The target is a protein from Pseudomonadota that contains a phospholipase/carboxylesterase/thioesterase domain, and the sequence used here may be just one domain of it.

Target sequence: MNFPKIVNGASLKPRSGQPPENIVLLLHGFGSSGSDMIALAPAWQEALPDTLFLAPHAPQRCGMMGAGYQWWGLSGFAPSALAAGAASAAPAVDAFIDRKLDQYGLTEADLALVGFSQGTMMALQIGLRRPRAVAAVVGYSGMLAGSAGLENGGLPKPPVLLIHGTADPVVPVAALHMSESQLKHLGVNVTTHLSYGVAHNVDPVGLRLGRDFVAERFARSSS

The starting design is a helical minibinder of 63 residues: MEKSFKEQLIENLEKLKPEGNEEEKKKIEEMIEEAKKAEKDEELAGLVLINMELYHVIKKRNQ

Computed backbone of the complex, before any changes:
Amino acid sequence: MNFPKIVNGASLKPRSGQPPENIVLLLHGFGSSGSDMIALAPAWQEALPDTLFLAPHAPQRCGMMGAGYQWWGLSGFAPSALAAGAASAAPAVDAFIDRKLDQYGLTEADLALVGFSQGTMMALQIGLRRPRAVAAVVGYSGMLAGSAGLENGGLPKPPVLLIHGTADPVVPVAALHMSESQLKHLGVNVTTHLSYGVAHNVDPVGLRLGRDFVAERFARSSS
Amino acid sequence: MEKSFKEQLIENLEKLKPEGNEEEKKKIEEMIEEAKKAEKDEELAGLVLINMELYHVIKKRNQ
Repeated sequence: MNFPKIVNGASLKPRSGQPPENIVLLLHGFGSSGSDMIALAPAWQEALPDTLFLAPHAPQRCGMMGAGYQWWGLSGFAPSALAAGAASAAPAVDAFIDRKLDQYGLTEADLALVGFSQGTMMALQIGLRRPRAVAAVVGYSGMLAGSAGLENGGLPKPPVLLIHGTADPVVPVAALHMSESQLKHLGVNVTTHLSYGVAHNVDPVGLRLGRDFVAERFARSSS
Repeated sequence: MEKSFKEQLIENLEKLKPEGNEEEKKKIEEMIEEAKKAEKDEELAGLVLINMELYHVIKKRNQ
């Protein structure tokens, strides 16, 4: 049984001009693209000059609503759709990560996952289930899709930063508080930031906080 | 003072509804009724997914 292969997207090479010492994987939201998501990377390069930024397109097109991509289809009212969708999409992302880490001779300790909206759900799904801890997970404007299999305590627990606008009309800010509570119960070191008055987007303070979180974690992993 | 997850979702749907076409308005009304029935926050997760799609479609069309 095959899953769709992630092969297209955007990237930003290390500013240093050298082979990457780290990878930041940028996971876009529903209906967006890697080309849109990579736009976050230039603001991070000053602090992360040896980092390769990868922003793949999700493997499914948003067929009925125009241009853009999705990690899985958002349909139906079923409570389980969120967890099932994230789980169904995970193998393609995992395979992409494995190929990129192998390609550059890196490990999970050299990888940070950064998501927005649906991409945050993917970042948490993946980051909490890798066989070795990733350096960091940063989630913007999203939520934990499901906790199945995480209760058993056998997997490493990466540090997580969740950032959310208090005026978000798409994912209510209450979802941040729920995700924080769930992650704490699972023993995950989670930090949160509320972007007061911000809607469904990433504000300048939130972008900087995510950058600094990742930079600090990469510095710890290199020692 | 603090709104519940259910209350926040319903409020957001009410604000989005007038921007939708007739079919979208009817769908949003169904989502609001489903949200009112929910006894657990996890039952609301599917509605967040659909709100992502509707919000994207409606806002892109209005750009």

The site is built largely from target loops, including those bearing Phe30, Leu74 to Phe77, and Asp168 to Pro172, with nearby helices supplying Leu82, Met121 and Met178. The binder meets it mainly with its first and third helices. All structures and binding effects here are computed, not measured, and may be mistaken.

Each mutant is compared with the parent, the best design up to that point. Replaced residues always belong to the binder, and the partners they touch belong to the target.

## Mutant 1: positions 12, 27 and 51

The replacements are Asn12 to Ser, Lys27 to Pro and Asn51 to Tyr. Asn12 touches Pro169 and hydrogen-bonds to the Asp168 backbone, Lys27 rests on Phe77, and Asn51 bonds to the backbone of Pro169 and Val170.

The predicted effect on affinity is strongly detrimental, and no reliable pose emerges. Proline may disrupt the second helix, or lost hydrogen bonds may matter, but the causes cannot be separated.

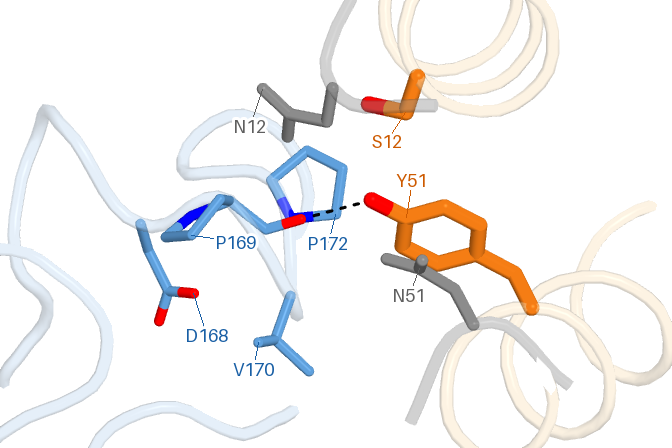
Asn51 to Tyr and Asn12 to Ser, with old side chains gray, new ones orange, and target Asp168, Pro169, Val170 and Pro172 blue. In every panel, a dashed line is a polar contact in that particular model; the discussion ignores those that don't recur across predictions.

## Mutant 2: position 8

Gln8, in the first helix, lies against Pro172 and hydrogen-bonds to the backbone of Val173 and Ala174. Where Gln8 to Phe is made, predicted affinity slips.

The binder's placement becomes uncertain. A phenyl ring cannot reproduce the amide's hydrogen bonds, which is a likely cause.

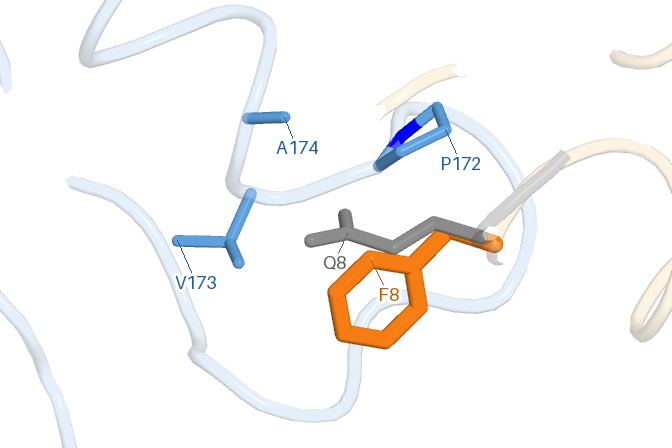
Gln8 to Phe beside target Pro172, Val173 and Ala174.

## Mutant 3: positions 9, 30 and 34

This mutant combines Leu9 to Tyr, Glu30 to Ser and Glu34 to Asp. Leu9 contacts Pro172, while both glutamates only graze Phe77. The combination is a predicted loss for binding.

There is no dependable pose to interpret. Tyrosine may be too bulky, and serine and aspartate favor helices less than glutamate does.

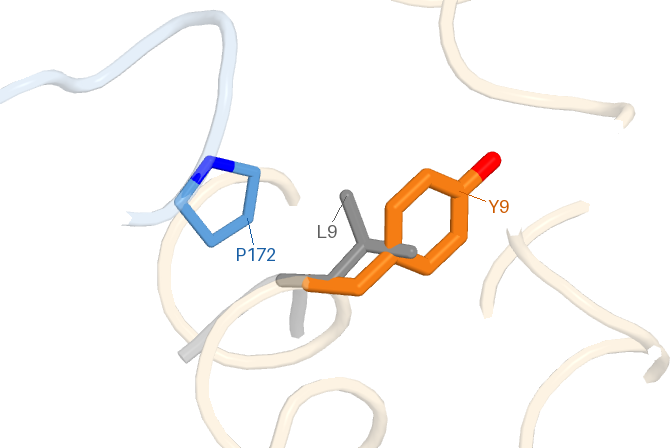
Leu9 to Tyr beside target Pro172.

## Mutant 4: position 12

Asn12 to Leu removes the amide that bonds to the Asp168 backbone next to Pro169. The computed effect on affinity is strongly beneficial.

Leu12 lies against both Pro169 and Pro172. Proline rings offer nonpolar surface, and covering them probably repays more than the lost hydrogen bond. Other contacts shift too: binder Leu49 reaches target Trp72, and binder Leu9 eases off Pro172. This mutant becomes the parent.

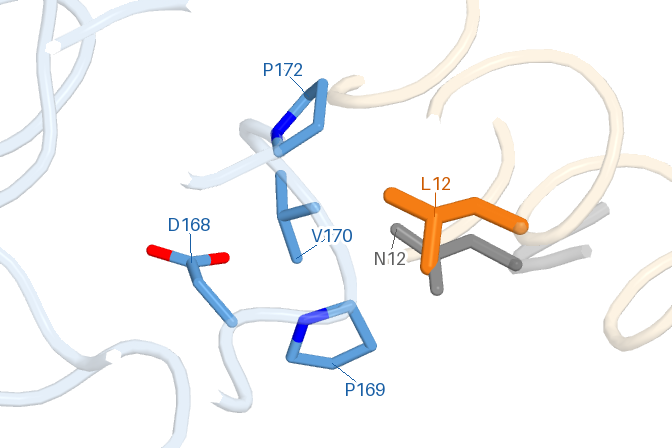
Asn12 to Leu beside target Asp168, Pro169, Val170 and Pro172.

## Mutant 5: position 9

Leu9 now only brushes Pro172. With Leu9 to Phe, modelled affinity falls steeply.

No trustworthy pose results. As with the earlier tyrosine, an aromatic ring may not fit the space that leucine occupies.

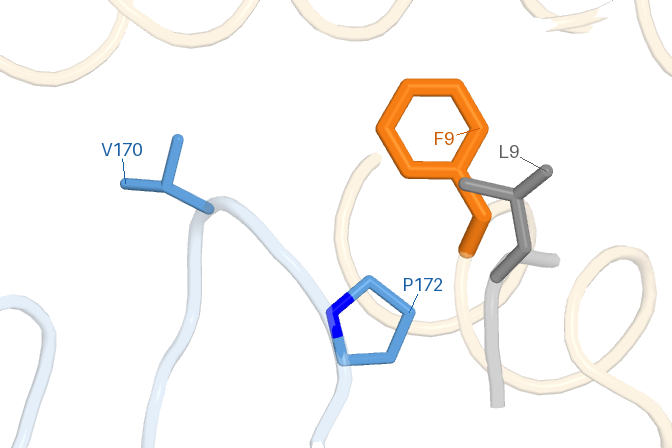
Leu9 to Phe near target Val170 and Pro172.

## Mutant 6: position 8

Gln8 to Arg replaces a residue that touches Pro172 and Ala174 and bonds to the backbone of Val173 and Ala174. The change is a large predicted loss for binding.

The complex cannot be modelled with confidence. Arginine can donate hydrogen bonds but is longer and charged, so this result and the phenylalanine one suggest that the spot suits a compact, neutral amide.

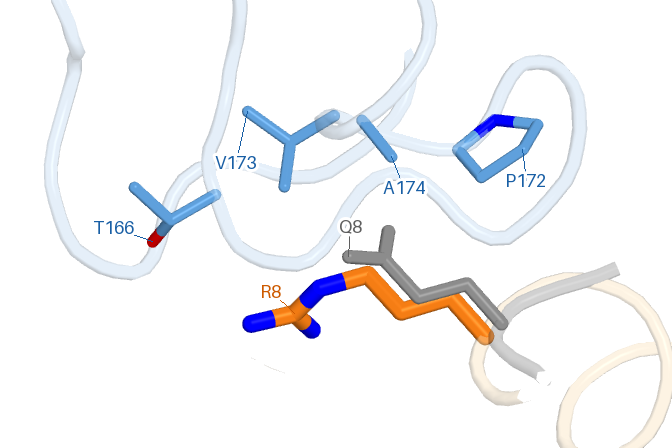
Gln8 to Arg near target Thr166, Pro172, Val173 and Ala174.

## Mutant 7: position 53

Glu53, in the third helix, sits against Phe30 and Leu74. The expected effect of Glu53 to Gln on affinity is beneficial.

Gln53 keeps the same partners. It has nearly the same shape without the charge, so it probably costs less to withdraw from water beside these nonpolar residues. This mutant becomes the parent.

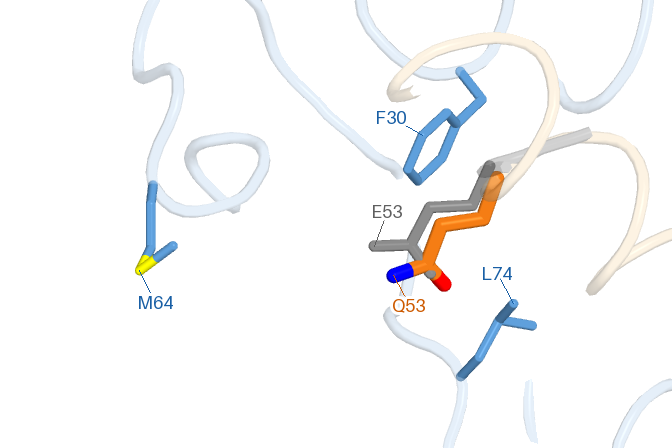
Glu53 to Gln among target Phe30, Met64 and Leu74.

## Mutant 8: position 45

Ala45 scarcely reaches Leu82 and Met143. Where Ala45 to Leu is made, predicted affinity is essentially preserved.

Leu45 contacts both residues and also Met178. Evidently, added contact need not improve a design, and the parent is retained.

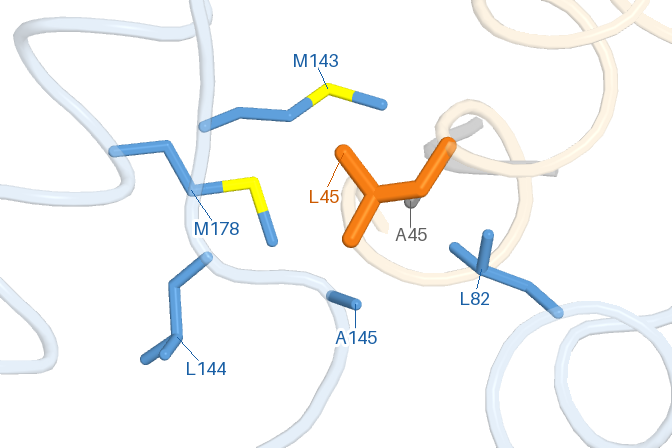
Ala45 to Leu near target Leu82, Met143 and Met178.

## Mutant 9: position 43

Glu43 leans on Pro79. Glu43 to Trp is a computed loss for binding.

Trp43 touches Pro79 and Leu82, while binder Leu49 loses its hold on Leu82. The large ring may displace useful packing, although binder Phe5 and Ala45 both gain contact with target Met143.

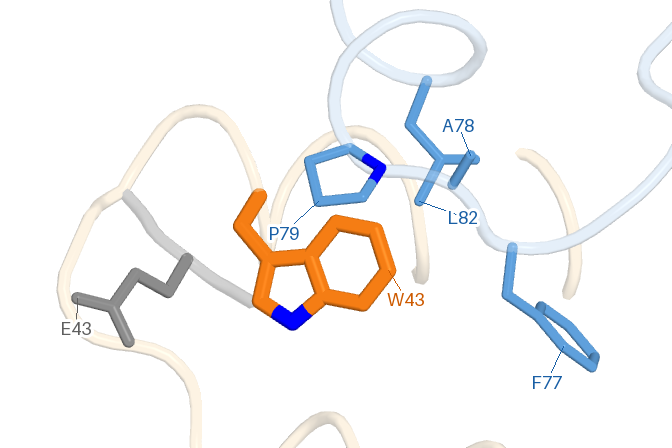
Glu43 to Trp beside target Phe77, Ala78, Pro79 and Leu82.

## Mutant 10: position 42

Glu42 makes only glancing contact with Pro79, Met178 and Gln182. The predicted effect of Glu42 to Tyr on affinity is detrimental.

Tyr42 settles against Pro79, so the contacts do not explain the decline. A charged side chain may simply suit this peripheral position better.

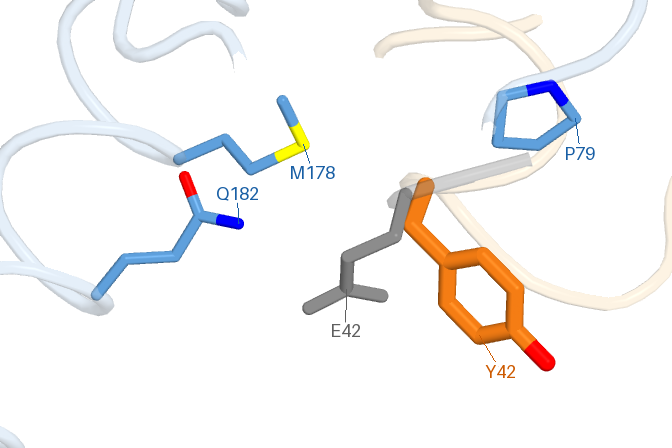
Glu42 to Tyr near target Pro79, Met178 and Gln182.

## Mutant 11: position 9

Leu9 to Phe is now made in the parent carrying Gln53, where Leu9 still only skims Pro172. Predicted affinity drops sharply.

This time a pose is obtained: Phe9 meets Pro172, but binder Asp41 loses target Met178. The ring may be accommodated only by shifting the binder, consistent with the other aromatic replacements here.

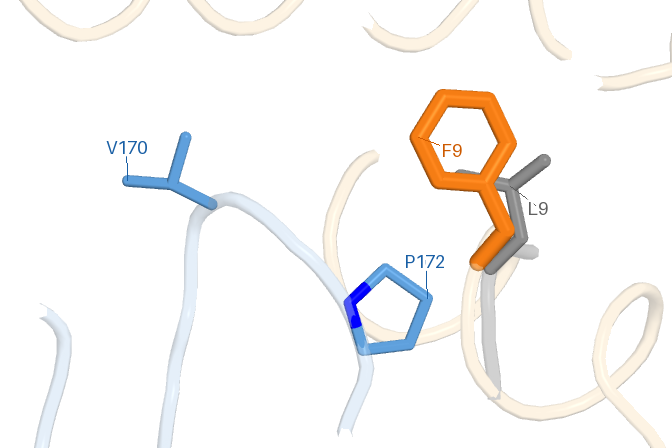
Leu9 to Phe near target Val170 and Pro172.

## Mutant 12: positions 34, 45 and 55

The replacements are Glu34 to Tyr, Ala45 to Met and Tyr55 to Leu. Glu34 contacts Phe77, Ala45 lightly touches Leu82 and Met143, and Tyr55 covers Pro169 and Val170. Together they are a modelled loss for binding.

Tyr34 keeps Phe77 and Met45 reaches Met143 and Met178, but Leu55 holds only Val170. Binder Glu43 and Met52 also lose target Pro79 and Gln118, respectively. Uncovering Pro169 is a plausible cause, though it is not tested alone.

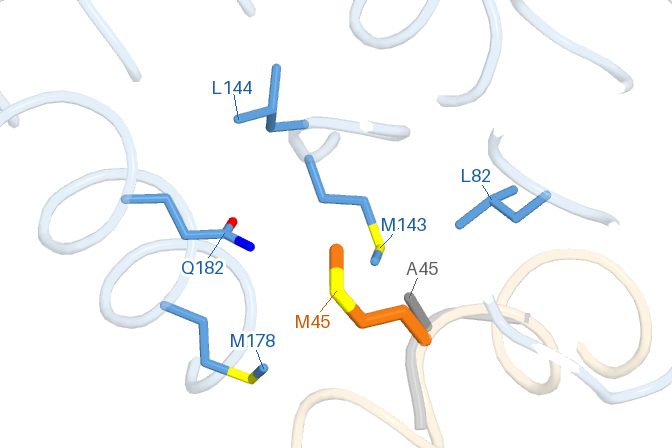
Ala45 to Met near target Leu82, Met143 and Met178.

## Mutant 13: position 43

Glu43 to Ala shortens the side chain that rests on Pro79. The predicted effect on affinity is strongly detrimental.

Ala43 still touches Pro79, so the contacts leave this unexplained. Since both a larger and a smaller neutral residue fare worse, glutamate's charge or polarity may matter.

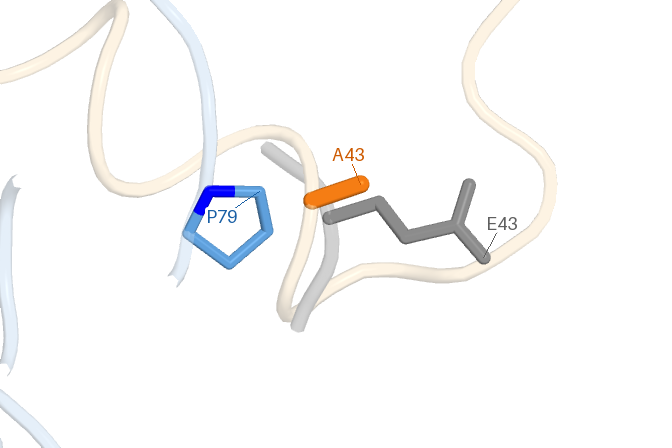
Glu43 to Ala beside target Pro79.

## Mutant 14: positions 42, 55 and 56

This mutant combines Glu42 to Leu, Tyr55 to Trp and His56 to Met. Glu42 grazes Pro79, Met178 and Gln182, Tyr55 lies over Pro169 and Val170, and His56 contacts Phe30 and Gly31. With all three changes, computed affinity falls a long way.

Leu42 and Trp55 keep the old partners, whereas Met56 leaves Phe30 and Gly31 for Met65. Binder Met52 also loses target Gln118. The retreat from Phe30 may contribute, but no single replacement can be blamed.

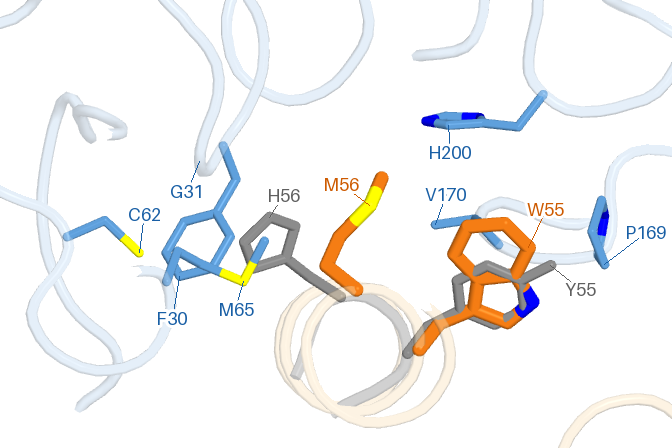
His56 to Met and Tyr55 to Trp near target Phe30, Gly31, Met65, Pro169 and Val170.

## Mutant 15: positions 27, 45 and 49

The replacements are Lys27 to Leu, Ala45 to Leu and Leu49 to Tyr. Lys27 has no lasting target contact in this parent, Ala45 just reaches Leu82 and Met143, and Leu49 nestles among Trp72, Leu74, Leu82 and Met121. The set is a predicted gain for binding.

Leu27 meets Phe77, and Leu45 meets Met178. Tyr49 fits against Trp72, Ser75, Leu82, Gln118 and Met121, and hydrogen-bonds to the side chains of Trp72 and Gln118 and the backbone of Trp72 and Gly73. Binder Gln8 loses its bond to target Val173, and binder Glu43 leaves target Pro79. The tyrosine's bonds suggest a reason for the gain, but this mutant cannot apportion credit. It becomes the parent.

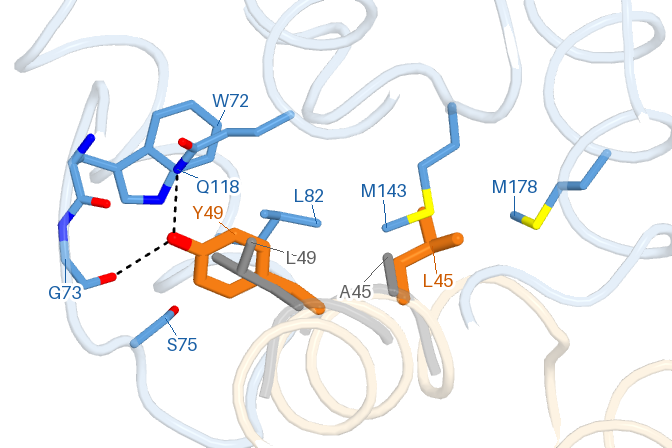
Leu49 to Tyr and Ala45 to Leu among target Trp72, Gly73, Leu82, Gln118 and Met178.

## Mutant 16: position 49

Tyr49 to Leu removes the residue bonded to Trp72, Gly73 and Gln118, leaving Leu27 and Leu45 in place. The expected effect on affinity is detrimental.

Leu49 touches Trp72 and Leu82 but makes no hydrogen bonds, and binder His56, Val57 and Lys60 lose contacts around target Met64 and Met65. This reversal isolates a contribution from tyrosine, probably because its ring fills the pocket while its hydroxyl satisfies polar groups there.

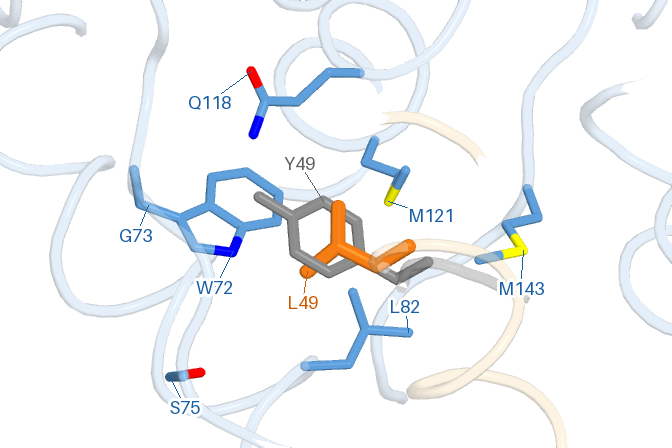
Tyr49 to Leu among target Trp72, Gly73, Leu82, Gln118 and Met121.

## Mutant 17: position 48

Val48 is tucked against Met143, Val171 and Pro172. Where Val48 to Lys is made, predicted affinity plunges.

No credible pose remains. Burying a long, charged side chain in this nonpolar patch is the likely difficulty.

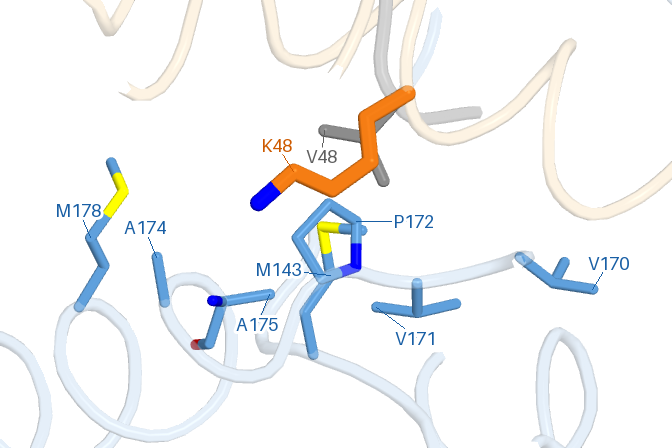
Val48 to Lys near target Met143, Val171 and Pro172.

## The resulting design

The best design is mutant 15, which carries Asn12 to Leu, Glu53 to Gln, Lys27 to Leu, Ala45 to Leu and Leu49 to Tyr. It is predicted to bind far better than the starting design, and its interface is modelled with confidence.

Final sequence: MEKSFKEQLIELLEKLKPEGNEEEKKLIEEMIEEAKKAEKDEELLGLVYINMQLYHVIKKRNQ

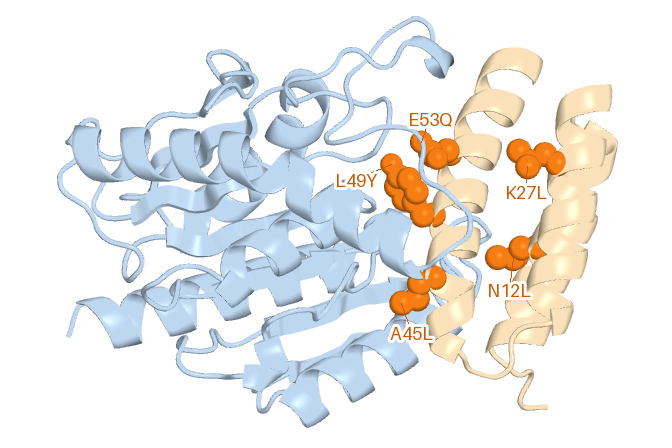
The whole final complex, with the target pale blue, the binder pale orange, and side chains that differ from the start shown as orange spheres.

## What the target wants

The predictions favor nonpolar cover for the target's Pro169 to Pro172 loop, supplied by leucine at binder position 12 and valine at 48. Beside it, they favor glutamine at 8, where it can bond to the target backbone. On the third helix, they favor tyrosine at 49 for the partly polar pocket around target Trp72 and Gln118, and neutral glutamine at 53 against target Phe30 and Leu74.

Binder Asn51, Tyr55 and His56 are reasonable to keep, although they change only in combination with other residues. Leucines at 27 and 45 are compatible with the best design, but neither shows a benefit of its own.

The predictions disfavor aromatic rings at binder position 9, phenylalanine or arginine at 8, lysine at 48, and the replacements tried for the glutamates at 42 and 43. Extra bulk alone brings no computed gain here: the favored side chains match the polarity of the surface they cover.